Researcher: The target is a DUF4352 domain-containing protein from Eubacteriales, possibly just one domain of it, and the binder is a nanobody.

Target sequence: MLEKVGFELGEKKYVCISVRSTNGKPFDVTSAKYVLRNGEQEENLGTCEIMQKSDTETLLSALIQPMIKGGSYTLEFTYEIPPEILKHEVRIYVS

Starting nanobody: EVQLLESGGGLVQAGDSLRLSCAASGRTSSLRSMGWFRQAPGKEREFVAAINLRLGRPYYADSVKGRFTISRDNAKNTVYLQMNSLKPEDTAIYYCAALKVWASNIARWLENVDYWGQGTQVTVSS

This is the structural model for those sequences.
């Protein structure tokens, strides 16, 4: 439920996720990208905006405009905190 | 509170180099990035260069890339702008800027500047 974001068809807006340190240690996201899929089709992909809010919190933002009403949309974030490569998925619903 | 003090401006000829310095004092531990903006007479203030203070990762405006180098000395809370191959269009007041955030999109930097220096004049004659 909390990882579902609604769009009206034609909207272009940011979807943001917050990456936070679980052990209190500082971290840096060195790269971040996203893929917007409808089912198995990659509709859009690109580079996330990265905003380091503190030593322990970084926001990743993807600007998307889903083009198909309804659909089985997922938005997958892939980001690097070397040596780790991490992923997070958000469901998108277009009405 | 953070105070920023620029130095190193002046009058030079086209093709010359200058090095600007910006020393930060006060509550500098909250800073995540520092950089330089410039403003020519009658124009809006524009981004020149910035550096992520923790990672040392620099960013540059396209107009200065390859000619300017930003660097930091965290022990002195100071950033430097080495300006090489100066052109008359580089003439401007150069302002040191400090931010409590770091953003990968340079368009976010002007609206997120928390502290400004008083500026130092750079004049490049042809």
């Amino acid at each position: 439920m909390l990882e579902k974001v609604g769009f009206e068809l034609g909207e272009k807006k940011y979807v943001c996720i917050s990456v936070r340190s679980t052990n209190g240690k500082p971290f840096d996201v060195t790269s971040a990208k996203y893929v917007l899929r409808n089912g198995e089709q990659e509709e859009n992909l690109g580079t996330c905006e990265i905003m380091q809010k503190s030593d322990t919190e970084t926001l990743l933002s993807a600007l998307i405009q889903p083009m198909i009403k309804g659909g089985s949309y997922t938005l997958e974030f892939t980001y690097e905190i070397p040596p780790e490569i991490l992923k997070h998925e958000v469901r998108i619903y277009v009405s | 509170e953070v105070q920023l003090l620029e130095s190193g401006g002046g009058l030079v000829q086209a093709g010359d180099s200058l090095r600007l310095s910006c020393a930060a004092s006060g509550r500098t531990s909250s800073l995540r990035s520092m950089g330089w903006f410039r403003q020519a007479p009658g124009k809006e203030r524009e981004f020149v260069a910035a550096i992520n203070l923790r990672l040392g990762r620099p960013y540059y405006a396209d107009s200065v890339k390859g000619r300017f180098t930003i660097s930091r000395d965290n022990a002195k809370n100071t950033v430097y702008l080495q300006m090489n191959s100066l052109k008359p269009e580089d003439t401007a007041i150069y302002y040191c800027a400090a931010l409590k955030v770091w953003a990968s999109n340079i368009a976010r930097w002007l609206e997120n500047v928390d502290y400004w220096g008083q500026g130092t004049q750079v004049t490049v004659s042809s």

Where is the site?

Modeller: It runs along the target strand from E49 to S54, flanked by the loop residues C48 and D55. It also takes in the loop from P26 to V29, plus T30 and Y14, both in strands. Numbering is sequential along each chain and follows no antibody scheme. All structures and shifts in binding here come from computation, with nothing measured.

Researcher: Each variant is compared with the parent sequence, meaning the best design so far. In the binder's CDR3, A103 only grazes the target's I50 and M51. What does A103->F do?

Modeller: It is predicted to be strongly beneficial, and F103 enters the parent sequence. The ring lies against the target's M51, and the binder's V101 now meets that methionine too. The flexible, sulfur-containing side chain suits an aromatic partner, so the gain probably comes from burying nonpolar surface that alanine leaves open.

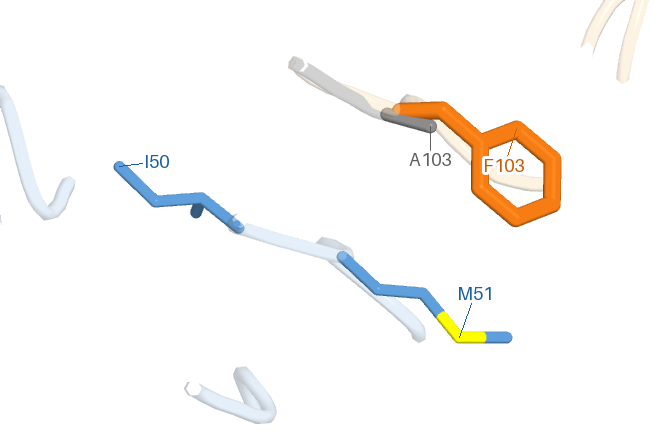
A103->F beside the target's I50 and M51, with the old side chain in gray, the new one in orange and target residues in blue. These views use one predicted model apiece and draw its polar contacts as dashes; only those that persist from model to model count as bonds in the text.

Researcher: Next door, S104 rests against the target's I50 and hydrogen-bonds to its backbone through both main chain and side chain. What about S104->A?

Modeller: That change is predicted to be severely deleterious, and the complex can no longer be modelled reliably. Alanine could still pair through its backbone but lacks the hydroxyl, which suggests that this small group helps fasten CDR3 to the target strand.

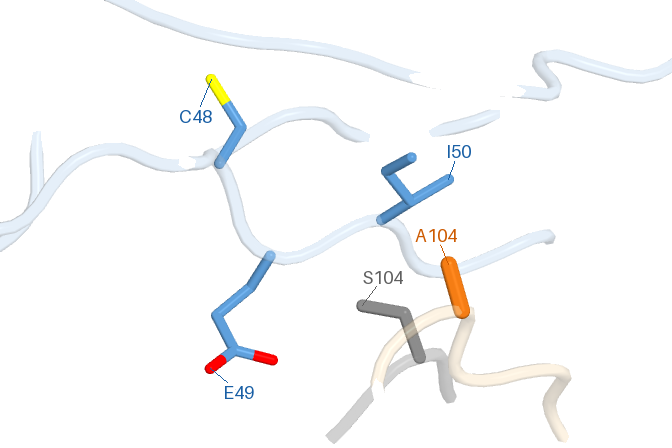
S104->A with the target's C48, E49 and I50.

Researcher: R108, also in CDR3, forms a salt bridge with the target's E49 and a hydrogen bond with its Y14. How does R108->S fare?

Modeller: It too is predicted to be strongly deleterious, leaving the binder's placement uncertain. Serine is short and uncharged, so it presumably cannot stand in for arginine opposite the glutamate.

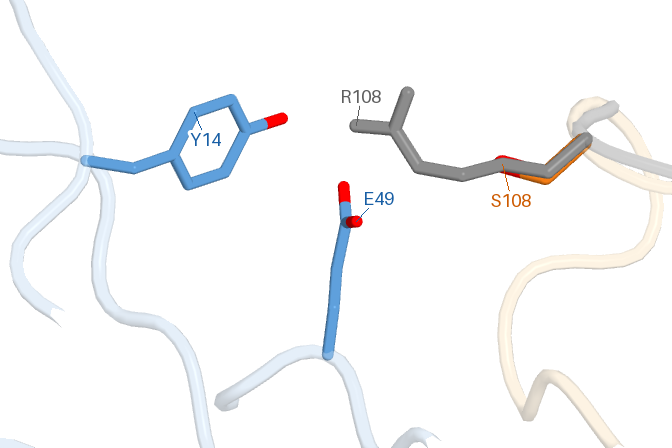
R108->S with the target's Y14 and E49.

Researcher: In CDR1, R32 lies against the target's S54 and makes a salt bridge with D55. What happens with R32->N?

Modeller: The predicted effect is highly deleterious, again without a trustworthy model of the complex. Asparagine can hydrogen-bond, but it has neither arginine's reach nor its charge, and the loss of the ion pair with D55 is a likely contributor.

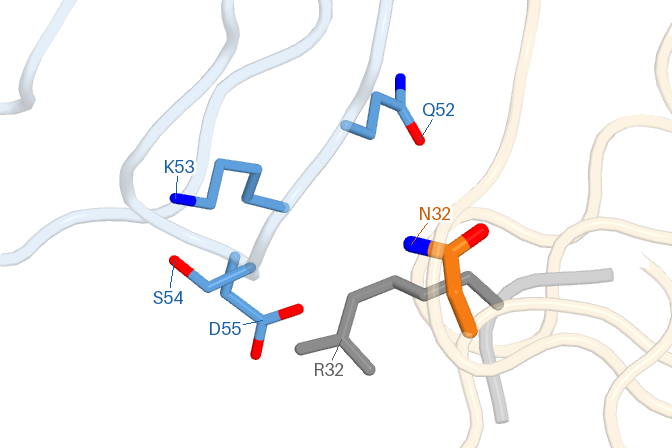
R32->N with the target's Q52, K53, S54 and D55.

Researcher: L55 in the binder's CDR2 sits against the target's D28. And L55->K?

Modeller: This variant is predicted to be deleterious. Lysine still touches D28 but forms no salt bridge with it. The contacts say little about why it does worse, though the binder's R54 already pairs with that aspartate, so another positive charge may add nothing to offset losing leucine's nonpolar bulk.

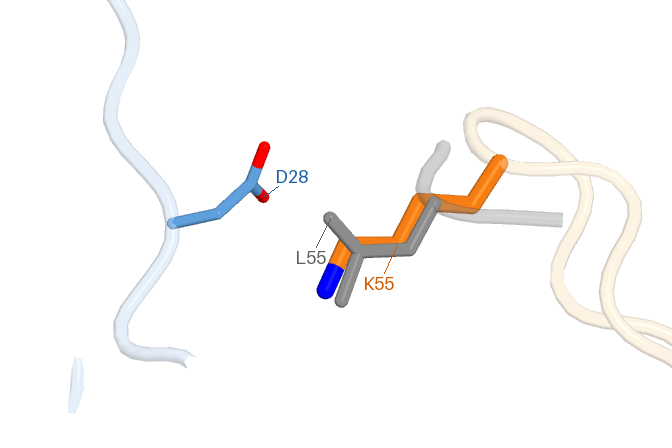
L55->K beside the target's D28.

Researcher: S33, in CDR1, has no consistent contact with the target. Does S33->A matter?

Modeller: It is predicted to be beneficial, so the parent sequence now carries A33 along with F103. Alanine makes no regular contact either, and the binder's R54 loses touch with the target's P26. The contacts do not explain the gain, which might arise within the nanobody itself.

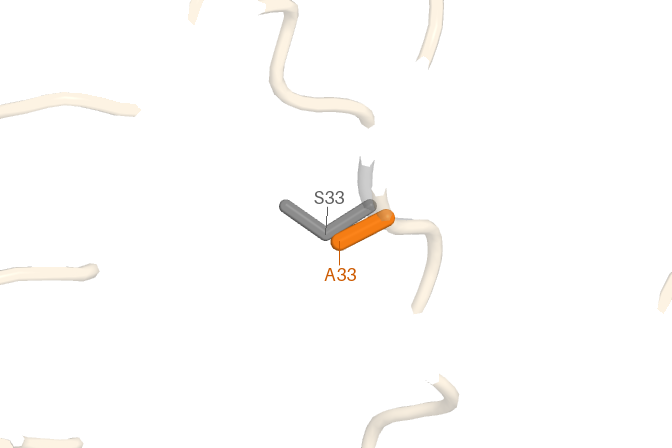
S33->A, with no target residue near enough to be drawn.

Researcher: R57 in CDR2 just brushes the target's T30. What comes of R57->L?

Modeller: The change is predicted to be neutral, and the parent sequence keeps its arginine. Leucine has no lasting contact with the target, suggesting that this position lies at the margin of the interface.

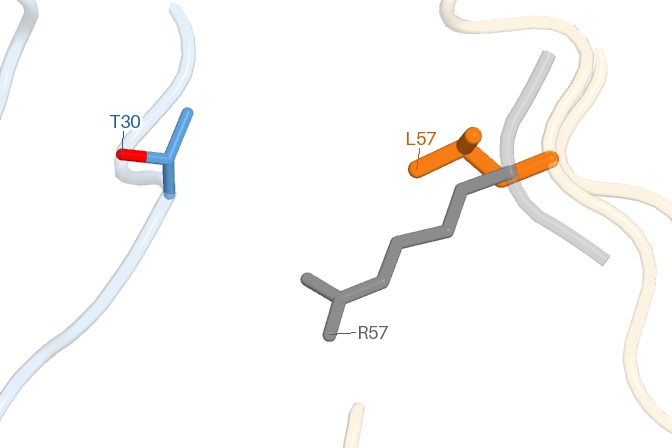
R57->L near the target's T30.

Researcher: Back at R108, with its salt bridge to the target's E49 and hydrogen bond to Y14, what about R108->H?

Modeller: Histidine is predicted to be deleterious. It hydrogen-bonds to E49, but the salt bridge and the bond to Y14 are gone. Being shorter and mostly uncharged at neutral pH, it is probably only a partial substitute for arginine.

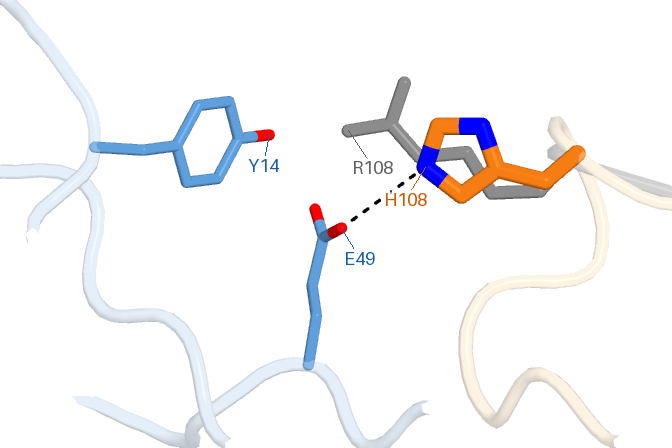
R108->H with the target's Y14 and E49.

Researcher: R54 in CDR2 leans on the target's D28 and forms a salt bridge with it. How does R54->T compare?

Modeller: It is predicted to be deleterious, with contacts rearranging widely. Threonine hydrogen-bonds to the target's Q52 and D55 and rests against the latter. The binder's N52 also bonds to Q52, while R57 takes over the salt bridge to D28 and meets T30. In CDR3, however, V101 leaves the target's K53, N105 loses its hydrogen bond to E49, and R108 loses its bond to Y14. The new contacts seem not to repay those losses, perhaps because the binder sits differently without R54.

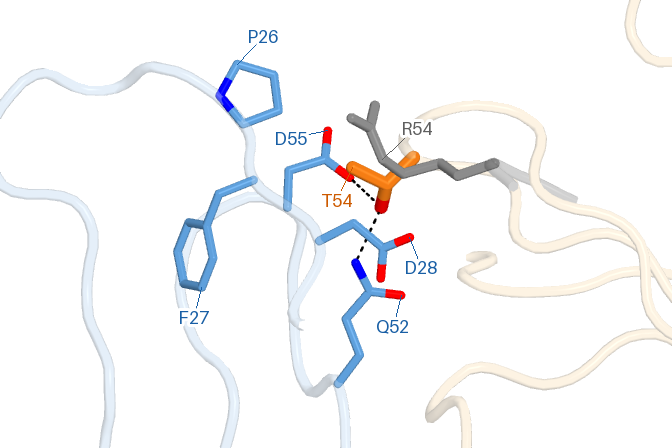
R54->T with the target's P26, F27, D28, Q52 and D55.

Researcher: N105 in CDR3 lies against the target's E49 and hydrogen-bonds to it. What does N105->D do?

Modeller: That swap is predicted to be strongly deleterious. Aspartate hardly reaches E49, and the hydrogen bond disappears. The shape is nearly the same, but an amide that can donate a hydrogen bond becomes a carboxylate, which likely repels the glutamate.

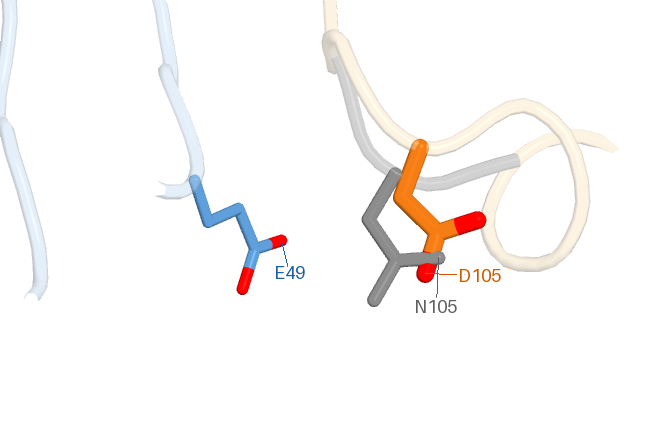
N105->D beside the target's E49.

Researcher: The binder's F103 rests on the target's M51. What about F103->I?

Modeller: Isoleucine there is predicted to be severely deleterious. It touches both M51 and E49, while the binder's N105 loses its hydrogen bond to E49. With alanine and isoleucine both well behind phenylalanine, being nonpolar appears insufficient. A broad, flat ring may cover the methionine better, and the branched side chain may also disturb the neighbouring polar contact.

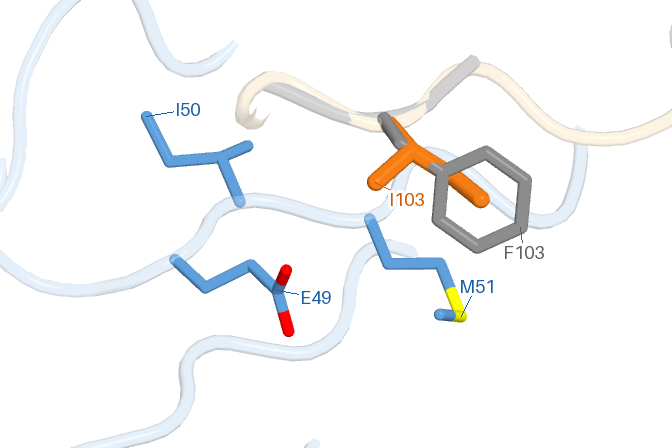
F103->I with the target's E49, I50 and M51.

Researcher: How does R108->L go, given the arginine's links to the target's E49 and Y14?

Modeller: It is predicted to be deleterious. Leucine keeps no regular contact with the target. It can mimic part of arginine's hydrocarbon stem, but the charged tip is apparently what counts beside E49.

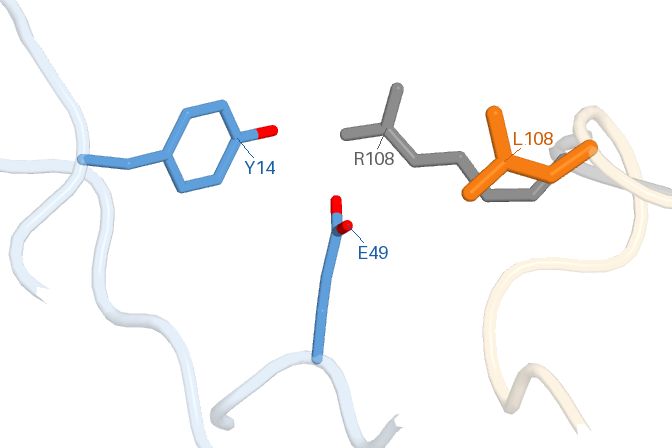
R108->L with the target's Y14 and E49.

Researcher: And R108->F, in place of the same arginine bonded to E49 and Y14?

Modeller: The prediction is strongly deleterious. The ring makes only glancing contact with Y14 and E49, so a nearby tyrosine does not make this a good aromatic site. Serine, histidine, leucine and phenylalanine all lack the salt bridge, the likeliest common cause, though that does not explain why their penalties differ.

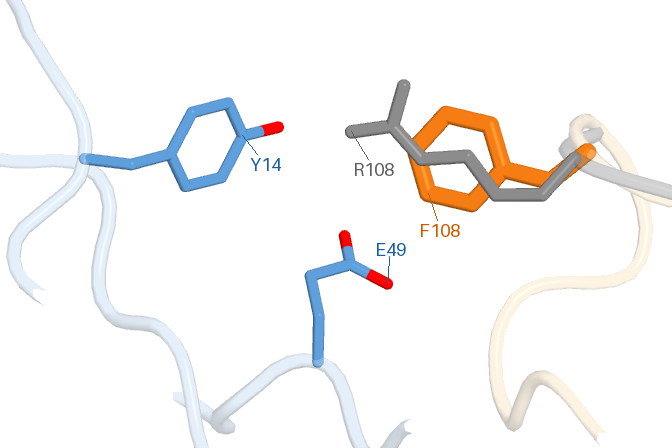
R108->F with the target's Y14 and E49.

Researcher: The binder's N52, in CDR2, has only faint contact with the target's Q52. What is the result of N52->R?

Modeller: It is predicted to be highly beneficial, and R52 joins A33 and F103 in the parent sequence. The arginine hydrogen-bonds to the target's Q52 and to the backbone of V29, while the binder's R54 regains contact with P26. Its length and multiple donor groups probably let it bridge the target's strand and loop. The gain comes even though R108 loses its bond to Y14 and N105 sits less snugly against E49, so those contacts look secondary.

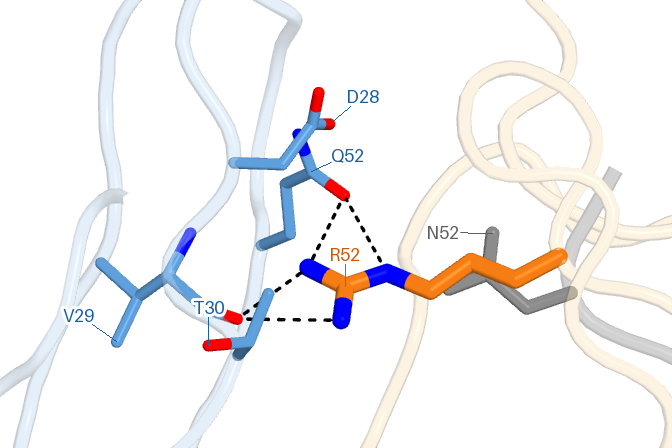
N52->R with the target's D28, V29, T30 and Q52.

Researcher: R57 still only skims the target's T30. What about R57->S?

Modeller: This variant is predicted to be neutral and is not carried forward. Serine makes no persistent contact. Since a small polar residue and a nonpolar one each do about as well as arginine, the position probably contributes little.

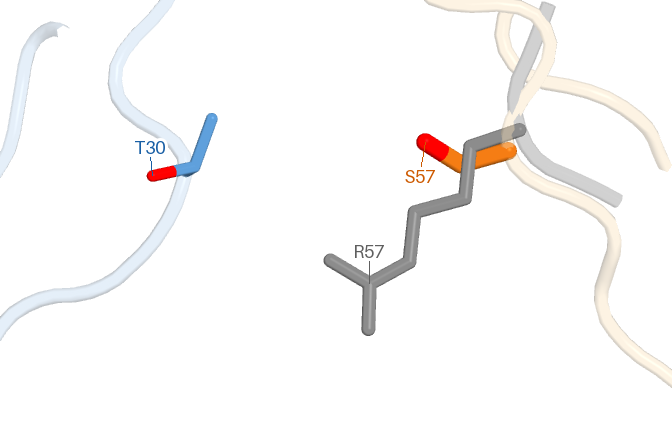
R57->S near the target's T30.

Researcher: R32 now lies against the target's Q52 and S54 and keeps its salt bridge with D55. What does R32->G do?

Modeller: It is predicted to be deleterious. Glycine has no sustained contact with the target. The binder's R54 moves from P26 to touch D55, N105 settles against E49 again, and R108 recovers its bond to Y14, but these apparently fail to replace R32's salt bridge and packing. The penalty is milder than for asparagine, although the parent sequences differ, so this does not show that glycine is the better substitute.

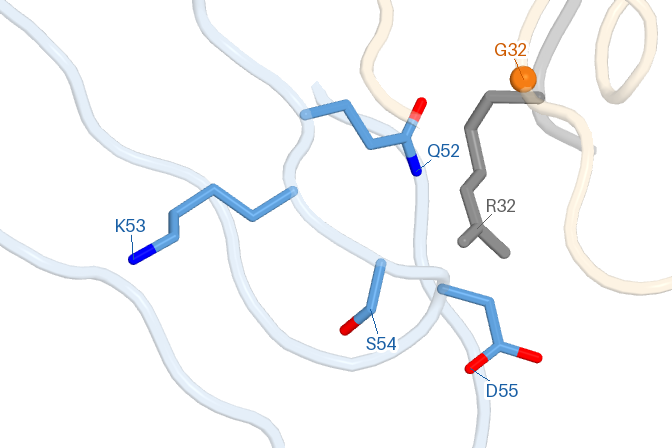
R32->G with the target's Q52, K53, S54 and D55.

Researcher: Which design comes out best overall?

Modeller: The one with S33->A + N52->R + A103->F. Its predicted binding is far better than that of the starting nanobody, and its interface is modelled with confidence.

Final nanobody: EVQLLESGGGLVQAGDSLRLSCAASGRTSSLRAMGWFRQAPGKEREFVAAIRLRLGRPYYADSVKGRFTISRDNAKNTVYLQMNSLKPEDTAIYYCAALKVWFSNIARWLENVDYWGQGTQVTVSS

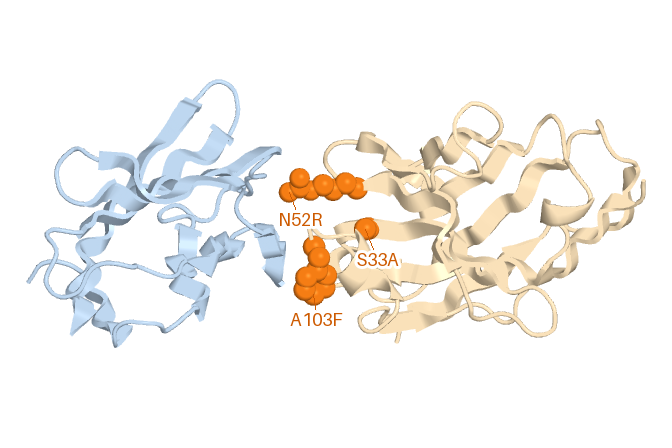
The whole final complex, with the target in pale blue, the binder in pale orange and the side chains that differ from the start as orange spheres.

Researcher: So what does this target want from a binder?

Modeller: The predictions favor a CDR3 laid along the target strand, with the backbones of W102 and S104 bonded to the target's Q52 and I50. Position 104 favors serine, whose hydroxyl also bonds to the I50 backbone. Position 103 favors an aromatic ring over the target's M51, with V101 alongside.

Around that core, they favor arginines facing the target's acidic residues: the binder's R32 at D55, R54 at D28 and R108 at E49, with N105 as a neutral hydrogen-bond partner for E49. Another arginine, at binder position 52, links the target's Q52 to the V29 backbone. Leucine is preferred to lysine at binder position 55, alanine is preferred to serine at 33 for unclear reasons, and 57 tolerates both substitutes tried.

They argue against removing the hydroxyl at 104, using alanine or isoleucine at 103, placing a negative charge beside the target's E49, or trading the salt-bridging arginines for uncharged residues.